Student: The target is the Ani s 5-like cation-binding domain of a Panagrolaimus SXP/RAL-2 family protein. Its sequence: MSSSKREEMKKLFVDTIASTLNDEQKKKFNDIIDNKDLTKQQMRDQIKSFCESCGDATAAKFQEVHGKFEAKKAEYAAKIKENEGKLSAETKALLAQAKTIHEDLTITHAQEHEKMQALLGGAPASAKDELKALGEPFTDLLK

The binder is an antibody Fv, with VH and VL each numbered sequentially: VH: QVQLQQSGDDLVKPGASVKLSCKASGYTFTSYDMDWIKQRPGQGLEWIGRILPQNGLTYYNEIFKGKATLTVDISSSTAYIQLSSLSSEDSAVYFCARRANRGHYFAYWGQGTSVTVSS VL: DIQMTQSPASLSASVGETVTITCRTSGDISKFLAWYQQKQGKSPQLLVYNANNLADGVPSRFSGSGSVTQYTLKISSLQPEDFGNYYCQHTANLPFTFGGGTKVEIK

The predicted pose of the binder on its target:
């Protein structure tokens, strides 16, 4: 996944929450977001706790963003199921390994990115071509 | 059941500091914000600020910055407010309150502590 | 910060009357509004949350309504035990603010 696409997604998330925050609260929020040493679980927990302490409007906006993530996950799952018969065993194995990395909350976001790049770098060209042919969201994996 | 037991009333001199306590029971102390509310005699309610015991993060109403300091002691499930440089305007009843499980309205209130600042 | 304008400041009514208290906000609070009752010398007690939900144990003669910037607490068939002060409060954003209060007196 390209760094500019990841930065765009992060900015959209931050802007959505920030619209409910005053300047002092934005600073506290950004301190959490910018902490590169947090695992995915730690960052998730700290953002959730922060949003739940800033009042009902911020808590509601956090739930809205969470809902968008769940909808995207369901979209991906539906596309995999819809295309299951078209995928080689190698491509199915690749997707299973990617799922394991995405579900690992004990690593940082930077570590997840590194593991995903290593996974795709070692993948057969035929598996990458199958993913390209399916389009989004599969092409986002390859960037 | 959630209970918030506040410390006893205080009579204090101008310029001094006072530290009030709010002992919580009946729930997981670290999971919910604790808020403090001021009520001057015959007047309405003012939100002072809140603290989340899990991480010690505080949020203050701007008018109480420099006046109030919120802390917690997790081992005793107790929240504290320290009021500094006391003046007659600080004479009030101080409540601790905990938000509801879902939402930020105050479902649980301490009994209040009266602070009287005398010359 | 959201300003809360509560009216009236006081009212007198007879037992059995219906009274209405209004809370106007300086910005949209999306129904994140609570009502509290406070008896002399006691802590506030929650009556209504999220504009129109009764708290547990609150008599059905209390009801809340409103949206956006205007909210109402209605007490139908006023009882002697309803004497006291009433406050609205928004919970949308920090800082939380309260209305100035309404003193309800029984004639």
């Amino acid at each position: 996944m390209s760094s500019s696409k990841r930065e765009e997604m992060k900015k959209l998330f931050v802007d959505t929450i920030a619209s409910t925050l005053n300047d002092e609260q934005k600073k506290k929020f950004n301190d959490i977001i910018d902490n590169k040493d947090l695992t995915k679980q730690q960052m998730r927990d700290q953002i959730k706790s922060f949003c739940e302490s800033c009042g009902d409007a911020t808590a509601a906006k956090f739930q809205e963003v969470h809902g968008k993530f769940e909808a995207k996950k369901a979209e991906y799952a539906a596309k995999i199921k819809e295309n299951e018969g078209k995928l080689s065993a190698e491509t199915k194995a690749l997707l299973a390994q990617a799922k394991t990395i995405h579900e690992d909350l004990t690593i940082t976001h930077a570590q997840e990115h590194e593991k995903m790049q290593a996974l795709l770098g070692g993948a057969p060209a035929s598996a990458k071509d199958e993913l390209k042919a399916l389009g989004e969201p599969f092409t986002d994996l390859l960037k | 059941q959630v209970q918030l037991q506040q410390s006893g009333d205080d009579l204090v001199k101008p310029g001094a500091s006072v530290k009030l306590s709010c002992k919580a029971s009946g729930y997981t102390f670290t999971s919910y914000d604790m808020d403090w509310i001021k009520q001057r005699p015959g007047q309405g309610l003012e939100w002072i600020g809140r603290i989340l015991p899990q991480n010690g993060l505080t949020y203050y109403n701007e008018i109480f910055k420099g006046k109030a300091t919120l802390t917690v002691d997790i081992s005793s499930s107790t929240a504290y407010i320290q009021l500094s440089s006391l003046s007659s305007e600080d004479s009030a009843v101080y409540f601790c309150a905990r938000r509801a499980n879902r939402g930020h309205y105050f479902a649980y209130w301490g009994q209040g502590t009266s602070v009287t600042v005398s010359s | 910060d959201i300003q809360m304008t509560q009216s009236p400041a006081s009212l007198s009514a007879s037992v059995g009357e219906t009274v209405t208290i209004t809370c106007r906000t300086s910005g949209d609070i999306s129904k994140f509004l609570a009502w509290y009752q406070q008896k002399q010398g006691k802590s506030p007690q929650l009556l209504v949350y999220n504009a129109n939900n009764l708290a547990d144990g609150v008599p059905s003669r209390f009801s809340g309504s409103g949206s956006v910037t205007q909210y109402t607490l209605k007490i139908s068939s006023l009882q002697p035990e309803d004497f006291g002060n009433y406050y609205c409060q928004h919970t949308a954003n920090l800082p939380f603010t309260f209305g100035g209060g309404t003193k309800v007196e029984i004639k």

Where is the site?

Tutor: It spans helical target residues from Thr20 to Ile32 and Ser49 to Ala60, with a turn at Gly55. All structures and binding outcomes here are computed, not measured.

Student: The first candidate changes VH glutamine 54 to arginine and VL threonine 91 to arginine. The old residues hydrogen-bond to target Ser49 and Asp56, respectively. Does it lose affinity?

Tutor: Yes, predicted affinity drops sharply, and no reliable complex emerges. Arginine could pair with aspartate, but may be too long for Thr91's place.

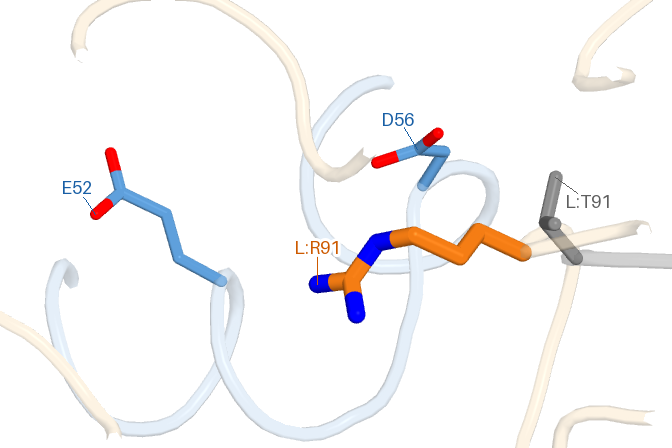
VL threonine 91 to arginine near target Glu52 and Asp56, with the old side chain gray, the new orange and target residues blue. Throughout, dashed lines are the polar contacts of just the one model drawn; the text follows the consensus of the predictions, so the two can differ.

Student: Characterise VH arginine 50 to serine with VH tyrosine 59 to valine. Arg50 bonds to target Ser53's backbone; Tyr59 rests against target Phe50, Ser53 and Cys54.

Tutor: Predicted binding is badly impaired, with no dependable pose. Both replacements probably fall short of the helix.

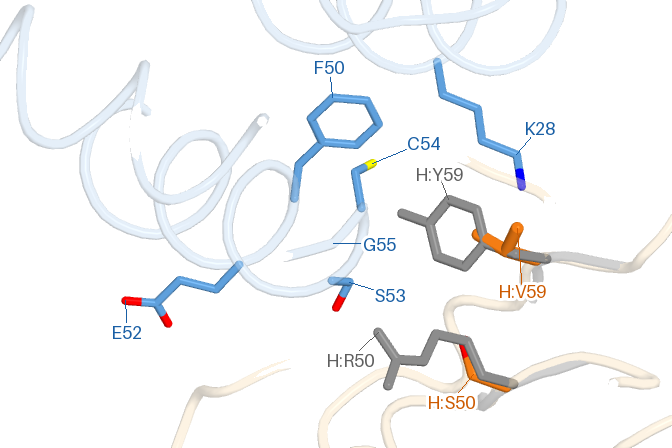
VH arginine 50 to serine and tyrosine 59 to valine, overlaid on the earlier pose near target Phe50, Ser53 and Cys54.

Student: VH Asp33 hydrogen-bonds to target Ser53. Does VH aspartate 33 to isoleucine, with VH tyrosine 59 to glycine, reduce affinity?

Tutor: Yes, predicted affinity falls steeply, and the placement is uncertain. Isoleucine's side chain cannot hydrogen-bond, and glycine leaves nothing to replace the ring; either could matter.

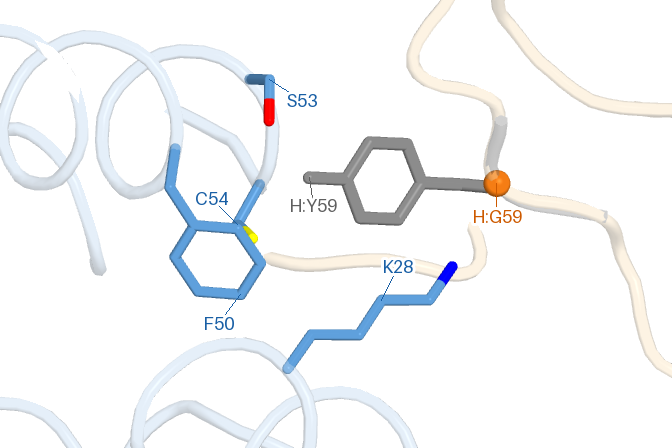
VH tyrosine 59 to glycine near target Phe50, Ser53 and Cys54.

Student: VL Phe32 covers target Asp56 and Ala57, and VL Asn93 bonds to target Thr20's backbone. Would phenylalanine 32 to lysine with asparagine 93 to methionine mature affinity?

Tutor: No, it greatly erodes predicted affinity, leaving no trustworthy pose. Trading a nonpolar cover for a charge may hurt, as may losing the amide.

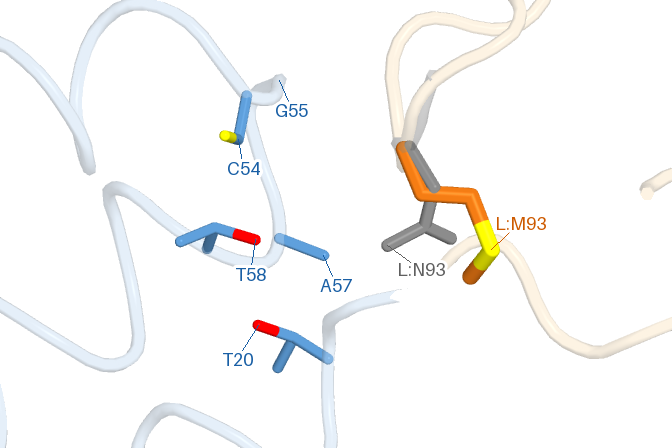
VL asparagine 93 to methionine, overlaid on the earlier pose near target Thr20, Ala57 and Thr58.

Student: Identify the impact of VH glutamine 54 to glutamate with VL phenylalanine 32 to isoleucine, at those same Ser49, Asp56 and Ala57 contacts.

Tutor: Predicted binding strength decreases greatly, without a settled pose. Isoleucine branches near its backbone and may cover the target poorly, though the paired change clouds this.

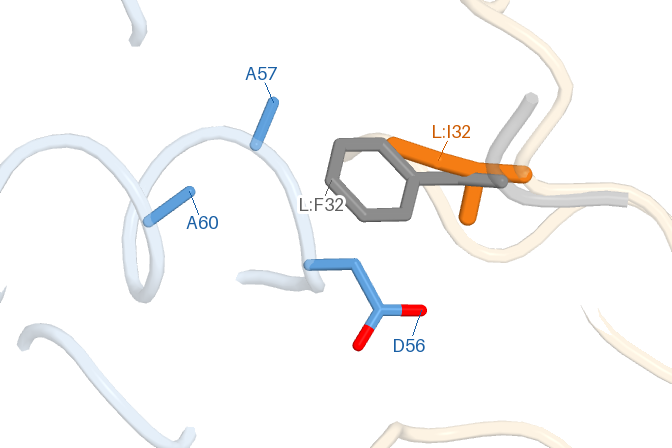
VL phenylalanine 32 to isoleucine near target Asp56, Ala57 and Ala60.

Student: VH Thr58's backbone bonds to target Lys28, and VL Leu94 touches target Cys54. How does threonine 58 to asparagine with leucine 94 to proline change binding?

Tutor: It erodes predicted binding, so the start remains the working design. Both contacts survive, but VL Asn93 loses target Thr20. Proline may constrain that loop awkwardly.

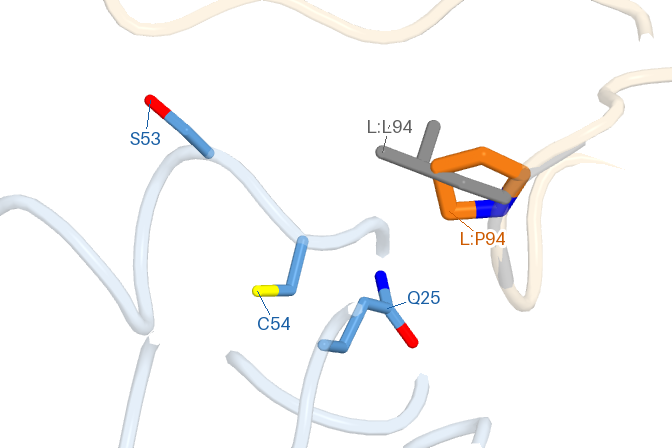
VL leucine 94 to proline near target Gln25, Ser53 and Cys54.

Student: Take VH glutamine 54 to glutamate again, with VL leucine 94 to tryptophan, beside target Ser49 and Cys54 respectively. Is affinity lost?

Tutor: No, it gains predicted affinity and becomes the working design. Trp94 lies against target Glu24, Gln25 and Cys54, and bonds backbone to backbone with Cys54. Glu54 holds no steady contact and VH Asp33 releases target Ser53, so tryptophan's wider grip is the likelier cause.

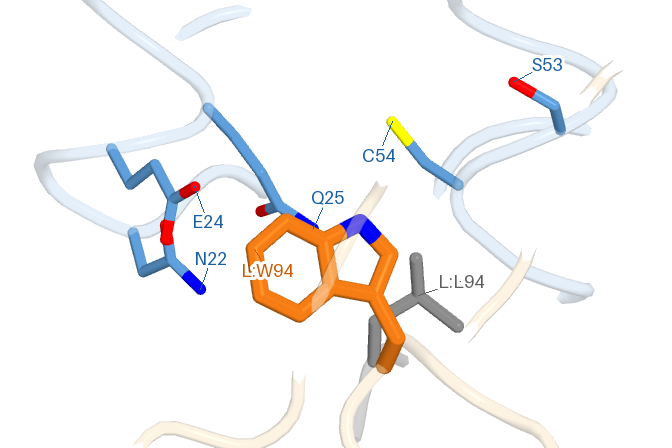
VL leucine 94 to tryptophan near target Glu24, Gln25 and Cys54.

Student: Characterise VH histidine 104 to serine with VL tryptophan 94 to threonine. Besides that tryptophan's contacts, His104 touches target Glu52, Ser53, Gly55 and Asp56.

Tutor: Predicted binding improves, and both changes carry forward. Ser104 keeps only the backbone bond to target Asp56. Thr94 keeps the Cys54 backbone bond and hydrogen-bonds to target Gln25, while VH Asp33 regains Ser53. Polar fit seems to count more than bulk here.

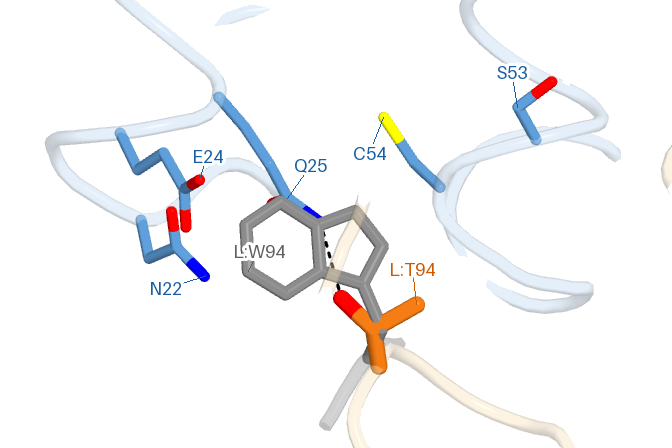
VL tryptophan 94 to threonine near target Glu24, Gln25 and Cys54.

Student: VL Asn93 now bonds to target Thr20 and Gln25, and VL Phe96 sits on target Gly55. Does asparagine 93 to glutamine with phenylalanine 96 to tyrosine reduce affinity?

Tutor: Yes, the predicted reduction is large. Gln93 shifts to target Ala57 and Thr58, while Tyr96 stays on Gly55. The added hydroxyl may fit poorly, but the contacts do not settle it.

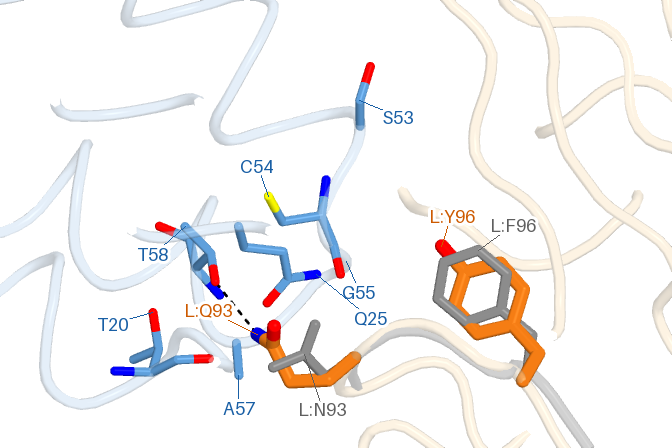
VL asparagine 93 to glutamine and phenylalanine 96 to tyrosine near target Thr20, Gln25, Gly55 and Thr58.

Student: VH Gly103 only grazes target Asp56. Would glycine 103 to valine, with VL phenylalanine 96 to arginine over Gly55, mature affinity?

Tutor: No, predicted affinity erodes severely. Val103 remains marginal, and Arg96 bonds to target Ser53's backbone instead of covering Gly55. Glycine exposes its backbone, which plausibly suits a plain, flat ring.

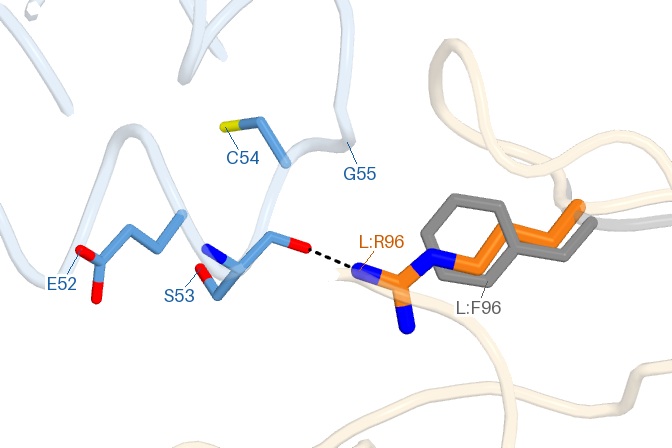
VL phenylalanine 96 to arginine near target Ser53 and Gly55.

Student: Identify the impact of VH leucine 57 to aspartate with VL phenylalanine 32 to leucine. Leu57 contacts target Lys28 and Phe50; Phe32 covers Asp56 and Ala57.

Tutor: Predicted binding strength is essentially unaffected, and neither is kept. Asp57 merely brushes Lys28, forming no salt bridge. Leu32 keeps both contacts, so a ring seems optional there; leucine branches farther out than isoleucine, which may matter.

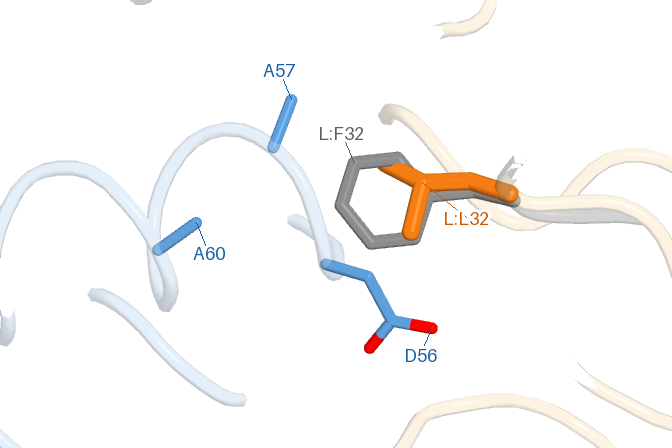
VL phenylalanine 32 to leucine near target Asp56, Ala57 and Ala60.

Student: VH Glu54 hardly reaches target Ser49. How does glutamate 54 to serine, with VH leucine 57 to isoleucine beside Lys28 and Phe50, change binding?

Tutor: It leaves predicted binding about as is, and the working design stands. Ser54 has no lasting contact and Ile57 keeps only Lys28, suggesting neither old side chain contributes much.

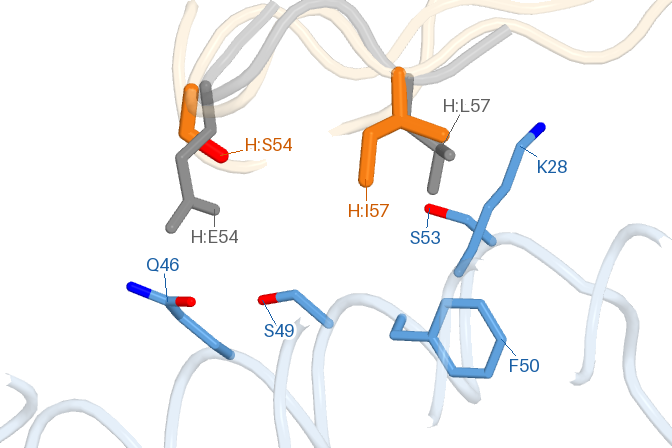
VH glutamate 54 to serine and leucine 57 to isoleucine near target Lys28, Ser49 and Phe50.

Student: VH Leu52 skims target Ser49 and Ser53. Does leucine 52 to phenylalanine, with VH leucine 57 to phenylalanine at that Lys28 and Phe50 patch, lose affinity?

Tutor: No, predicted affinity rises, making this the working design. Phe52 settles against Ser49, and Phe57 spans target Lys28, Ile32 and Phe50. The larger rings probably fill space the leucines leave open, though their shares cannot be separated.

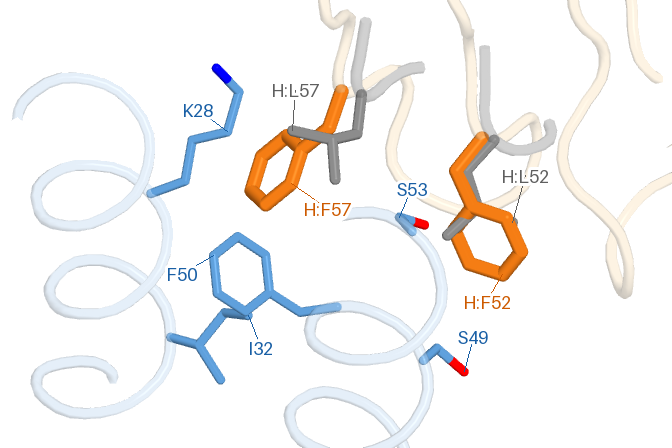
VH leucine 52 to phenylalanine and leucine 57 to phenylalanine near target Lys28, Ile32, Ser49 and Phe50.

Student: Characterise VH arginine 50 to threonine with VH glycine 103 to proline. Arg50 now bonds to the backbones of target Glu52 and Ser53; Gly103 still grazes Asp56.

Tutor: Predicted binding is impaired, so both are dropped. Thr50 scarcely reaches Ser53, and Pro103 stays peripheral. VH Arg99 takes over the backbone bonds but gives up its salt bridge to target Glu52, a likely cost.

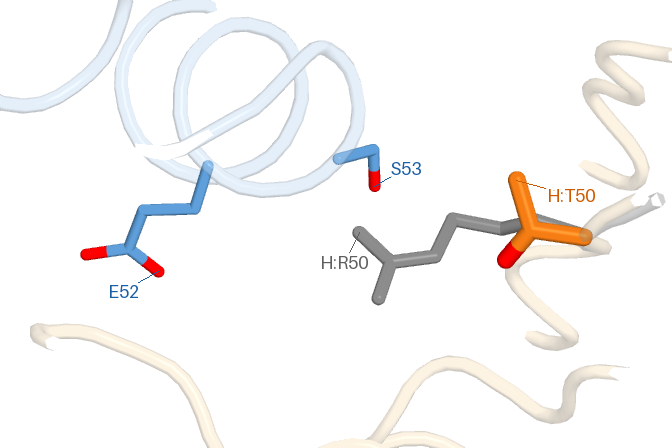
VH arginine 50 to threonine near target Glu52 and Ser53.

Student: VH Phe106 has no steady target contact, and VL Ala92 makes backbone bonds with target Asp56 and Ala57. Does phenylalanine 106 to tyrosine with alanine 92 to serine reduce affinity?

Tutor: No, predicted affinity stays about level, and neither is adopted. Tyr106 remains uninvolved and Ser92 keeps both bonds, which need no particular side chain.

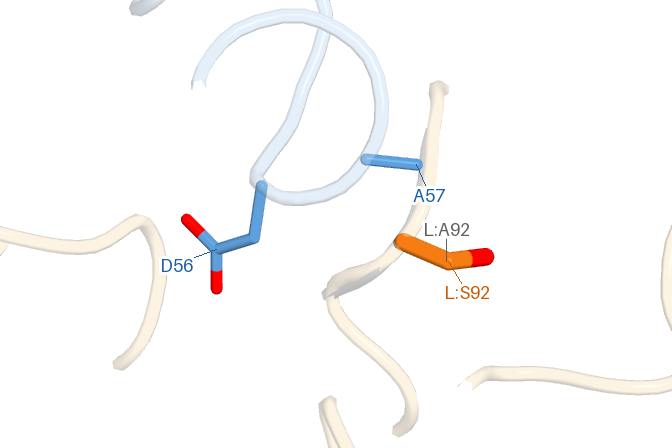
VL alanine 92 to serine near target Asp56 and Ala57.

Student: Which design is best overall?

Tutor: The one carrying VH Phe52, Glu54, Phe57 and Ser104 with VL Thr94. It is predicted to bind far better than the start, with a confidently modelled interface: VH: QVQLQQSGDDLVKPGASVKLSCKASGYTFTSYDMDWIKQRPGQGLEWIGRIFPENGFTYYNEIFKGKATLTVDISSSTAYIQLSSLSSEDSAVYFCARRANRGSYFAYWGQGTSVTVSS VL: DIQMTQSPASLSASVGETVTITCRTSGDISKFLAWYQQKQGKSPQLLVYNANNLADGVPSRFSGSGSVTQYTLKISSLQPEDFGNYYCQHTANTPFTFGGGTKVEIK

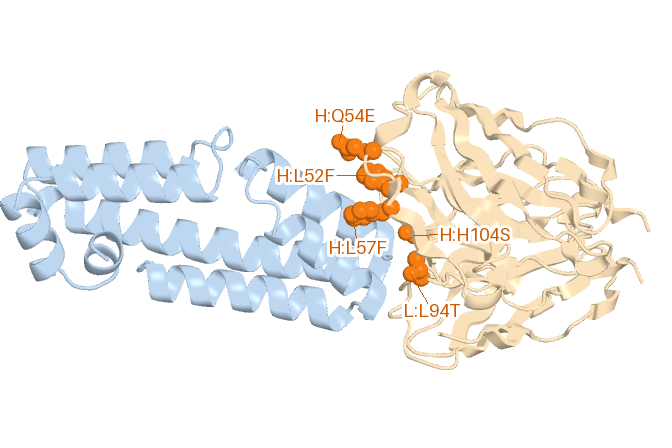
The final complex, with the target pale blue, the binder pale orange and side chains differing from the start as orange spheres.

Student: What does this target want from a binder?

Tutor: The predictions favor VL residues 91, 92 and 94 pairing with the target backbone around Cys54 to Ala57, with threonines bonding to Asp56 and Gln25. They favor nonpolar cover at the turn: VL Phe96 on Gly55, and phenylalanine or leucine at VL 32.

From VH, they favor rings at 52, 57 and 59 against the helices, Arg50 and Asp33 bonding to target Ser53, and Arg99 and Lys65 pairing with target Glu52 and Glu24. Serine suffices at VH 104.

Since changes come in pairs, the cautions are tentative: avoid shrinking VH Arg50 or Tyr59, lengthening VL Asn93, proline at VL 94, arginine at VL 91, and polar groups at VL 32 or 96.